# Side-chain requirements of a nanobody against an OmpR/PhoB-type domain

The target, an OmpR/PhoB-type domain-containing protein from Frankiaceae, posed a problem of mixed chemistry. Its aromatic and aliphatic side chains lay among acidic and basic ones, so a binder had to cover nonpolar surface without leaving charges poorly paired. Every structure and binding outcome described here came from computation rather than experiment.

Target sequence: MHLDRASWEARADGRRLDLTYLEFEVLDFLVRSPGRVHSRAVLLRDVWGNQGEGGPVPGERSVDVLITRLRNKIGPGRRHEIETVRRVGYRYRPAEAAAQR

Starting nanobody: QVQLVESGGGLVQAGGSLRLSCTASGRTSSIYLMAWFRQAPGKERDRVSAIGVRKGDTWYHDSVKGRFTISRDNAKNTVYLQMNSLKPEDTAVYYCAALGEDYTLRADNYQYWGQGTQVTVSS

Predicted complex (target, then binder):
Amino acid sequence: MHLDRASWEARADGRRLDLTYLEFEVLDFLVRSPGRVHSRAVLLRDVWGNQGEGGPVPGERSVDVLITRLRNKIGPGRRHEIETVRRVGYRYRPAEAAAQR
Amino acid sequence: QVQLVESGGGLVQAGGSLRLSCTASGRTSSIYLMAWFRQAPGKERDRVSAIGVRKGDTWYHDSVKGRFTISRDNAKNTVYLQMNSLKPEDTAVYYCAALGEDYTLRADNYQYWGQGTQVTVSS
């Protein structure tokens, strides 16, 4: 995974991913701390952030929906790099790091 | 379902400044990114600057870096474009645009558009 925040561009194996703003921000958040598990509440707090006054506050299922969309866009070759940790949250675990042993 | 209204355009001498405003109304909670585009006569419409309405992260086209500043006031659902050191080549109709949750970040994929405001820079 390669991300460029200055352009909001993400690539997997040189291929550009066609992400929404929140999909990019979640991916960037996870990739920055590989192996660290982030709860749905942490993702809502630190990625969704403050929506401004009068806006609805998204529930934790919004995180699950977004992760599913993100996995589908990453594709079958890499979708497993975004892991669900049951009852805890989500993490990024690059396959390349495991292969270098 | 989202209305965008621009203001602040006008005539200014080269080297001068203008501040554009864009106010969003309607179902604004679905908007995650707001941007300014411009279109000069005979040219394609180009993105000038954009801002993430939640985190305030910004993007600038190279031609305006250091001269233009985008900012936001989420309480008023308003973004601003401060344009300093204006040049004749900045002359264009400036459009506010917005991108919702289900739309990708491509420059040609913005969902909502204002009617435009004319900026004319003369010497």

Residues are numbered sequentially along each chain, not by an antibody convention. All mutations were in the binder, and each mutant was compared with the parent sequence, meaning the best design up to that point.

## 1. Gly52Val and Thr104Trp

Gly52 in CDR2 grazed target Trp8 and Tyr21, while Thr104 in CDR3 hydrogen-bonded to target Asp18 and packed against Leu19. Together, the mutations hurt predicted binding, and the parent sequence was kept. No reliable pose emerged; either larger side chain may have crowded the interface.

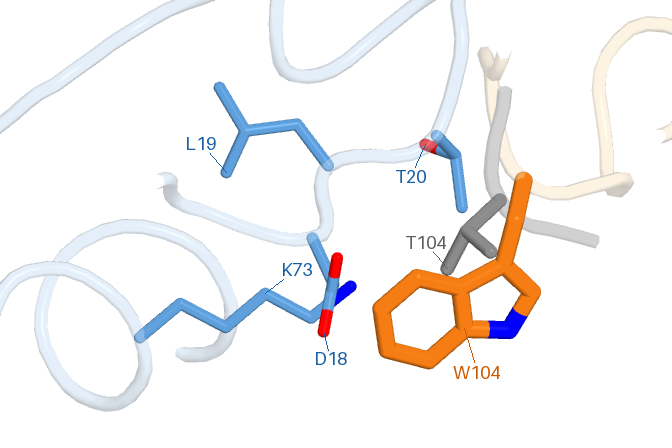
Thr104Trp is shown near target Asp18, Leu19 and Thr20, with the old side chain gray, the new one orange and target residues blue. Throughout, dashed lines are the polar contacts of just the one model drawn; some don't hold up in repeat predictions, and the text doesn't count them.

## 2. Arg54Tyr and Thr58Phe

In CDR2, Arg54 lay against target Trp48 and Gln51, and Thr58 skimmed Trp8. Relative to the parent sequence, the predicted interaction was neither stronger nor weaker, and neither mutation was retained. Tyr54 packed on target Trp48 and Pro56, apparently an even exchange, while Phe58 found no lasting partner.

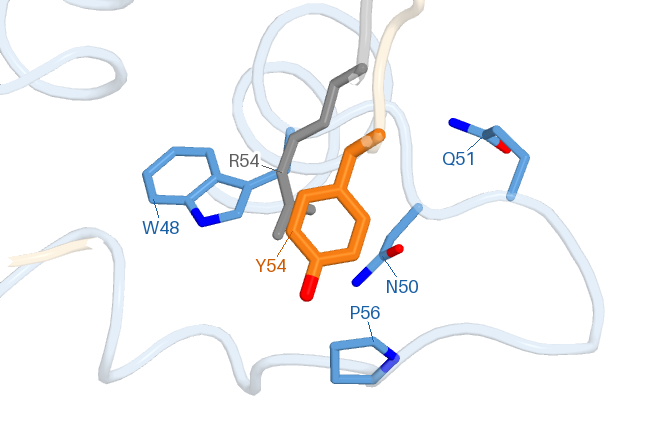
Arg54Tyr is shown with target Trp48, Gln51 and Pro56.

## 3. Asp57Tyr

Asp57 in CDR2 formed a salt bridge with target Arg5 and hydrogen bonds with Trp8 and Tyr21, but sat near the like-charged Glu25. Tyrosine left the modelled binder about equally sticky and was not adopted. It packed on target Arg5, and relief from repulsion may have offset the lost polar bonds.

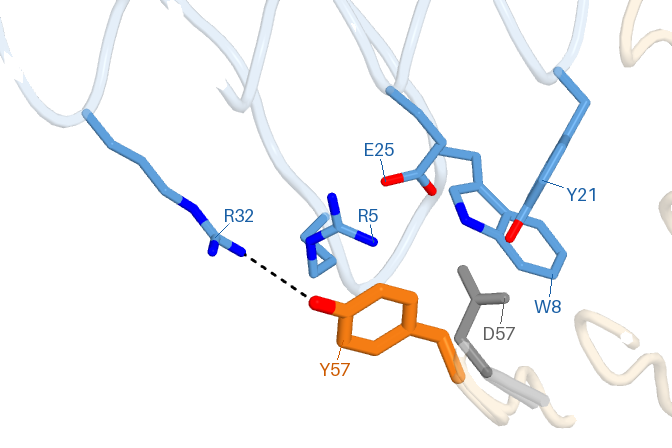
Asp57Tyr is shown among target Arg5, Trp8, Tyr21 and Glu25.

## 4. Ser29Val and Glu101Thr

Ser29 in CDR1 rested on target Pro56, and Glu101 in CDR3 on Leu22. The mutant was predicted to hold the target about as tightly, so the parent sequence stood. Val29 made no persistent contact and Thr101 only brushed target Thr20, suggesting that the original contacts contributed little.

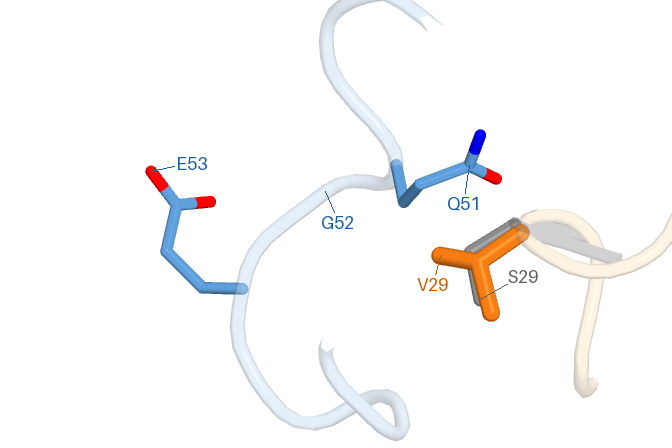
Ser29Val is shown near target Gln51, Gly52 and Glu53, with the old binder superposed on the new pose.

## 5. Leu33Pro and Tyr103Gly

Leu33 in CDR1 packed against target Trp8 and Tyr21, whereas Tyr103 in CDR3 lightly touched Thr20 and Tyr21. Predicted binding suffered, and the pair was dropped. The mutant could not be placed with confidence. Proline restricts a backbone and glycine loosens it, so either could have disturbed the loops.

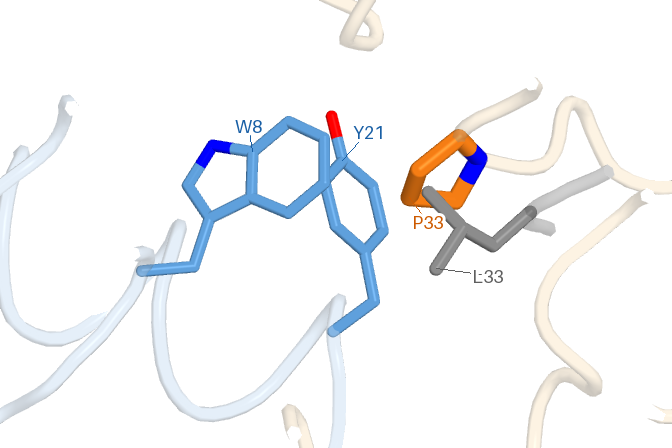
Leu33Pro is shown beside target Trp8 and Tyr21.

## 6. Leu33Ile and Asp57Lys

These mutations altered the leucine against target Trp8 and Tyr21 and the aspartate paired with Arg5. The computed interaction was about as strong as before, and the parent sequence remained. Ile33 preserved the aromatic contacts, while Lys57 formed a salt bridge with target Glu25. Lying between opposite charges, position 57 seemed to trade one partner for another.

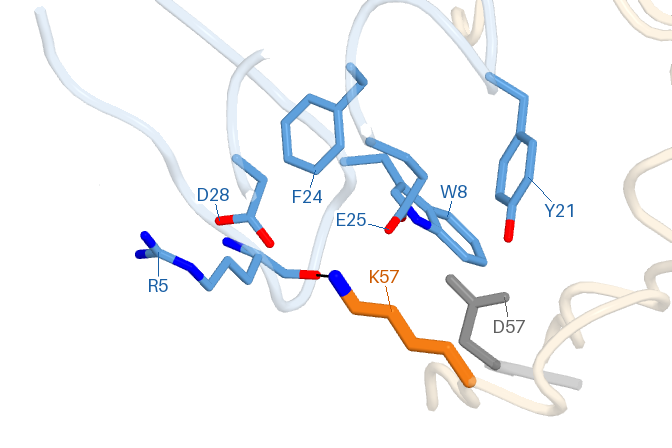
Asp57Lys is shown with target Arg5, Glu25 and Asp28.

## 7. Leu33Gln

The leucine contacting target Trp8 and Tyr21 was next replaced alone. Glutamine made the binder no more or less sticky in the prediction and was not kept. It still packed on Trp8, though not Tyr21, implying that a strictly nonpolar side chain was unnecessary.

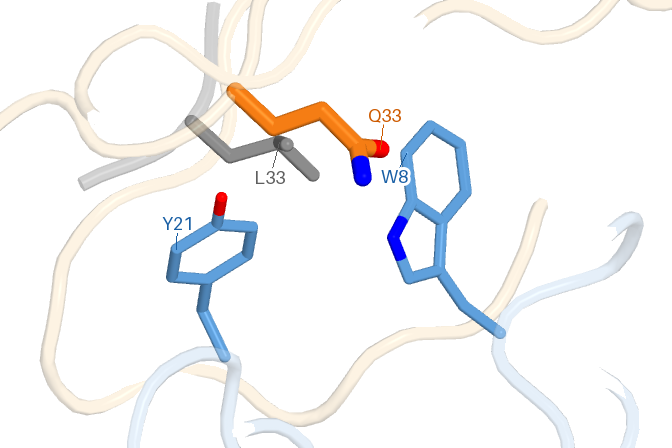
Leu33Gln is shown next to target Trp8 and Tyr21.

## 8. Gly52Val and Glu101Tyr

Gly52 lay at the edge of target Trp8 and Tyr21, and Glu101 leaned on Leu22. This mutant was expected to hold the target more weakly and was discarded. Its pose was uncertain. Gly52Val, shared with mutant 1, was a plausible cause, since valine needs more room, but it was never tested alone.

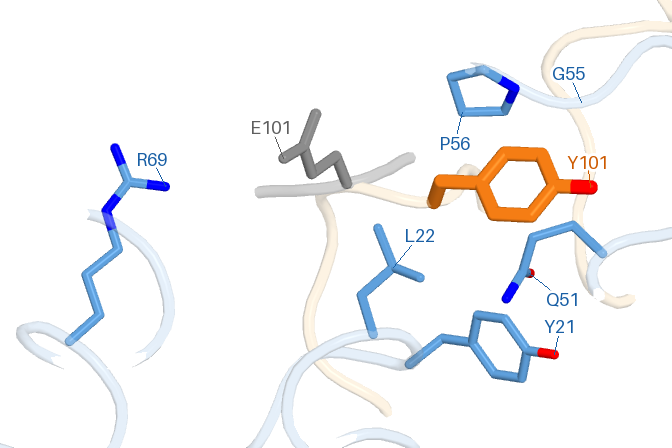
Glu101Tyr is shown near target Tyr21, Leu22 and Arg69.

## 9. Arg54Glu

This mutation reversed the charge of the arginine lying on target Trp48 and Gln51. It impaired predicted binding, leaving the parent sequence in place. No dependable pose was obtained. Because neutral tyrosine had been tolerated in mutant 2, repulsion from nearby target Asp46 seemed likelier than a need for positive charge.

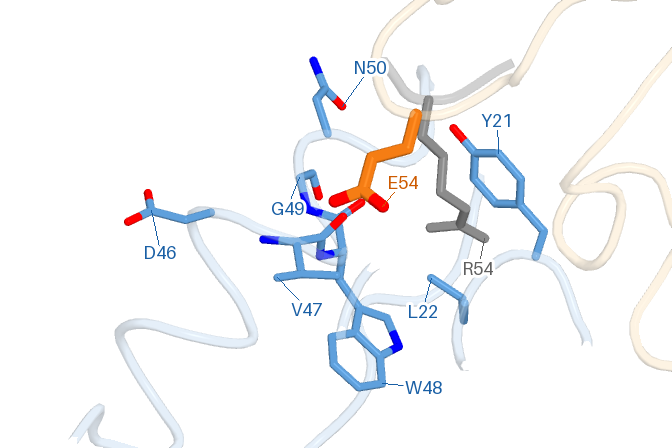
Arg54Glu is shown near target Asp46, Val47 and Trp48, with the mutant superposed on the earlier pose.

## 10. Arg54Gly and Asp57Gly

Both CDR2 side chains were removed, one from target Trp48 and Gln51, the other from Arg5, Trp8 and Tyr21. The predicted interaction became far stronger, and this mutant became the parent sequence.

The glycines made only glancing contacts, but binder Val53 now packed on target Trp48 and hydrogen-bonded through its backbone to Tyr21. Binder Lys55 left target Glu25 for Asp46. A smaller, more flexible loop probably settled into a better fit, although neither glycine could be credited separately.

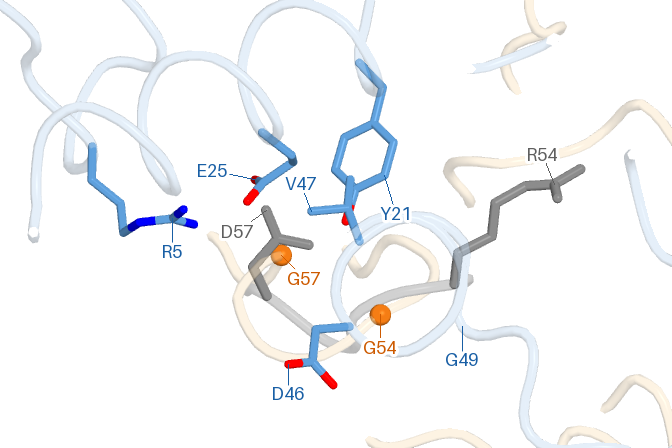
Arg54Gly and Asp57Gly are shown with target Arg5, Tyr21, Glu25 and Asp46, with the old binder superposed on the new pose.

## 11. Ala50Phe and Lys55Arg

In CDR2, Ala50 touched target Trp8, and Lys55 formed a salt bridge with Asp46 close to the like-charged Arg45. The mutations rendered the modelled binder stickier, and both were carried forward.

Phe50 packed on target Trp8, while binder Leu33 lost that contact. Arg55 formed salt bridges with target Glu25 and Asp28, hydrogen-bonded to the Glu25 backbone and packed against Phe29 and Val47, despite the nearby Arg5 and Arg32. The backbone of binder Gly57 gained hydrogen bonds to target Tyr21 and Glu25. Either the aromatic packing or the polar network could have supplied the gain.

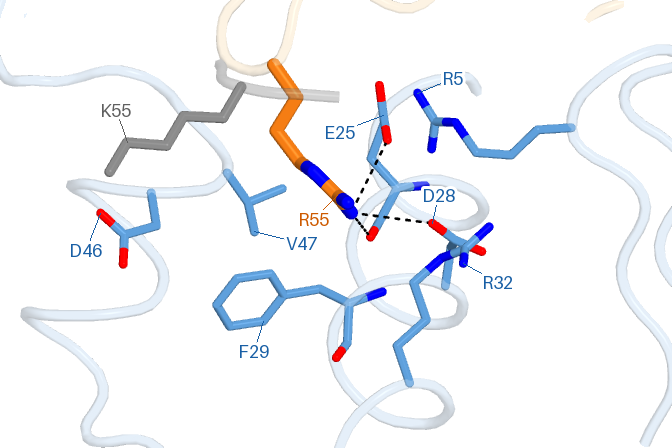
Lys55Arg is shown among target Glu25, Asp28, Phe29 and Val47.

## 12. Gln111Glu

Gln111 in CDR3 had no regular contact with the target. With glutamate, the predicted hold was about equally tight, and the parent sequence was retained. Glu111 also stayed clear of the target, probably explaining the indifference to charge.

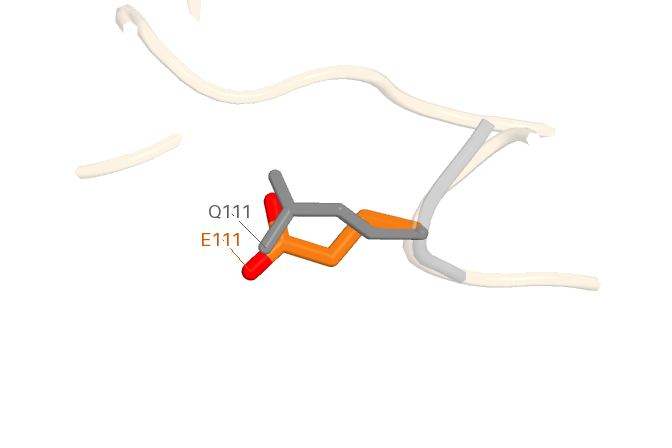
Gln111Glu is shown with no target residue close enough to be drawn.

## 13. Thr104Tyr and Arg106Asp

In CDR3, Thr104 hydrogen-bonded to target Asp18, which Arg106 just reached. The mutations greatly harmed predicted binding and were rejected. Tyr104 packed along target Asp18, Leu19 and Thr20 without that hydrogen bond, and Asp106 made no stable contact. Binder Val53 and Gly57 also lost their backbone bonds to target Tyr21. Added bulk or negative charge near Asp18 may have shifted the whole binder.

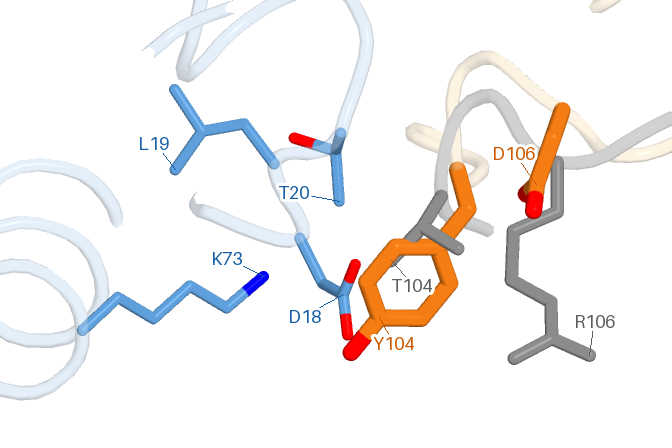
Thr104Tyr and Arg106Asp are shown with target Asp18, Leu19 and Thr20.

## 14. Arg55Lys

The arginine bridging target Glu25 and Asp28 was reverted, with Phe50 left in place. The computed interaction weakened, so arginine stayed. Lys55 merely skirted target Asp46 and Val47, and binder Gly57 lost its bond to Glu25. Charge alone appeared insufficient, probably because arginine's broad guanidinium group could engage several acceptors at once.

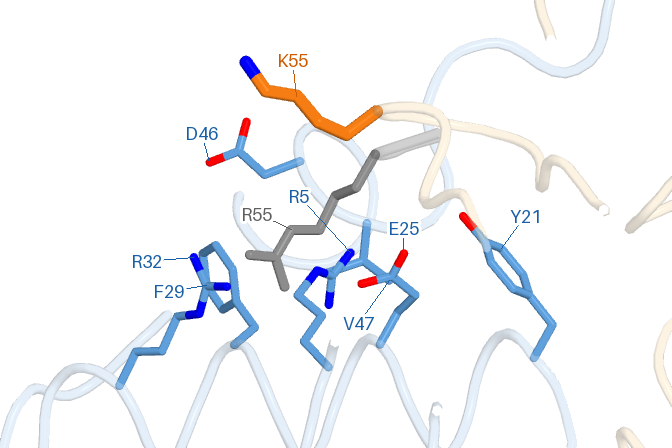
Arg55Lys is shown with target Glu25, Phe29, Asp46 and Val47.

## 15. Leu99Asn

Leu99 in CDR3 made no sustained contact with the target. Asparagine made the binder stickier in the prediction and entered the parent sequence. Asn99 likewise had no target partner, so direct contacts did not explain the gain. Binder Tyr32 gained packing on target Trp48 and binder Arg106 on Asp18, while Val53 lost packing on Tyr21, hinting at an indirect loop adjustment.

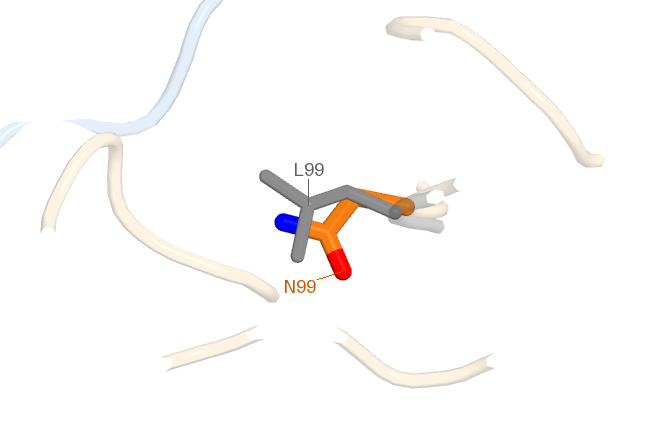
Leu99Asn is shown without target residues, none being near enough to draw.

## 16. Gly57Glu

Gly57 hydrogen-bonded through its backbone to target Tyr21 and Glu25. With glutamate, the target was predicted to be held far more weakly, and glycine was kept. Glu57 formed a salt bridge with target Arg5 but lost the backbone bonds, and binder Arg55 lost its bridge to Asp28. Unlike the starting loop, which had accepted various side chains here, the resettled loop apparently had little room for an acidic one beside target Glu25.

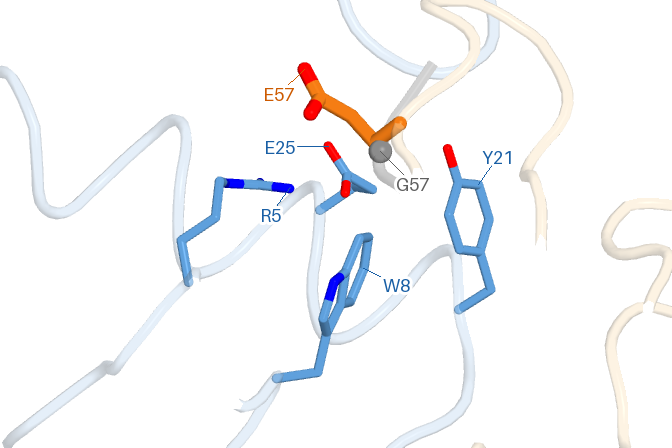
Gly57Glu is shown among target Arg5, Trp8, Tyr21 and Glu25.

## Final design and preferences of the target

Mutant 15 was the best overall, carrying Ala50Phe, Arg54Gly, Lys55Arg, Asp57Gly and Leu99Asn. Its interface was modelled with confidence, and its predicted binding was far better than that of the starting nanobody.

Final sequence: QVQLVESGGGLVQAGGSLRLSCTASGRTSSIYLMAWFRQAPGKERDRVSFIGVGRGGTWYHDSVKGRFTISRDNAKNTVYLQMNSLKPEDTAVYYCAANGEDYTLRADNYQYWGQGTQVTVSS

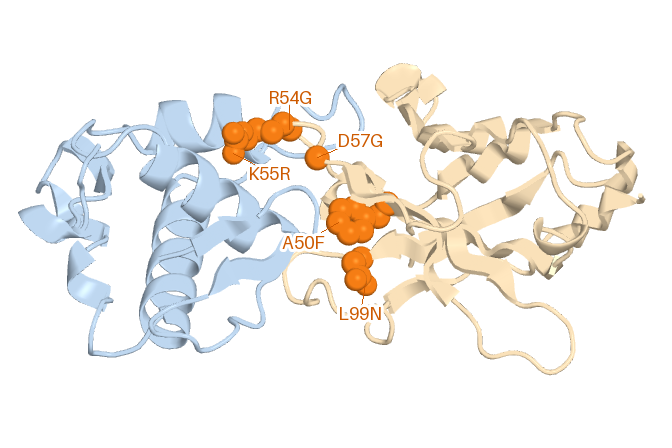
The final complex is shown with the target pale blue, the binder pale orange and side chains differing from the start as orange spheres.

The predictions favored a compact CDR2, with glycines at binder positions 54 and 57 and backbone hydrogen bonds from Val53 and Gly57 to target Tyr21. Position 55 called for arginine rather than lysine, paired with target Glu25 and Asp28. Binder Phe50, Trp59 and Leu105 covered target Trp8 with nonpolar side chains, although their individual contributions were not isolated. In CDR3, the favored design kept the small, polar Thr104 and the basic Arg106 at target Asp18, the Leu105 backbone against Leu19, and Asp102 paired with Arg69. Asparagine was preferred to leucine at binder position 99, apparently indirectly.

The predictions disfavored glutamate at binder position 54 and, in the resettled loop, at 57. On evidence from paired mutations only, they also argued against valine at 52, large aromatics at 104, aspartate at 106, and proline at 33 with glycine at 103. Overall, they favored a close backbone fit and a well-placed arginine over simply adding bulk or salt bridges.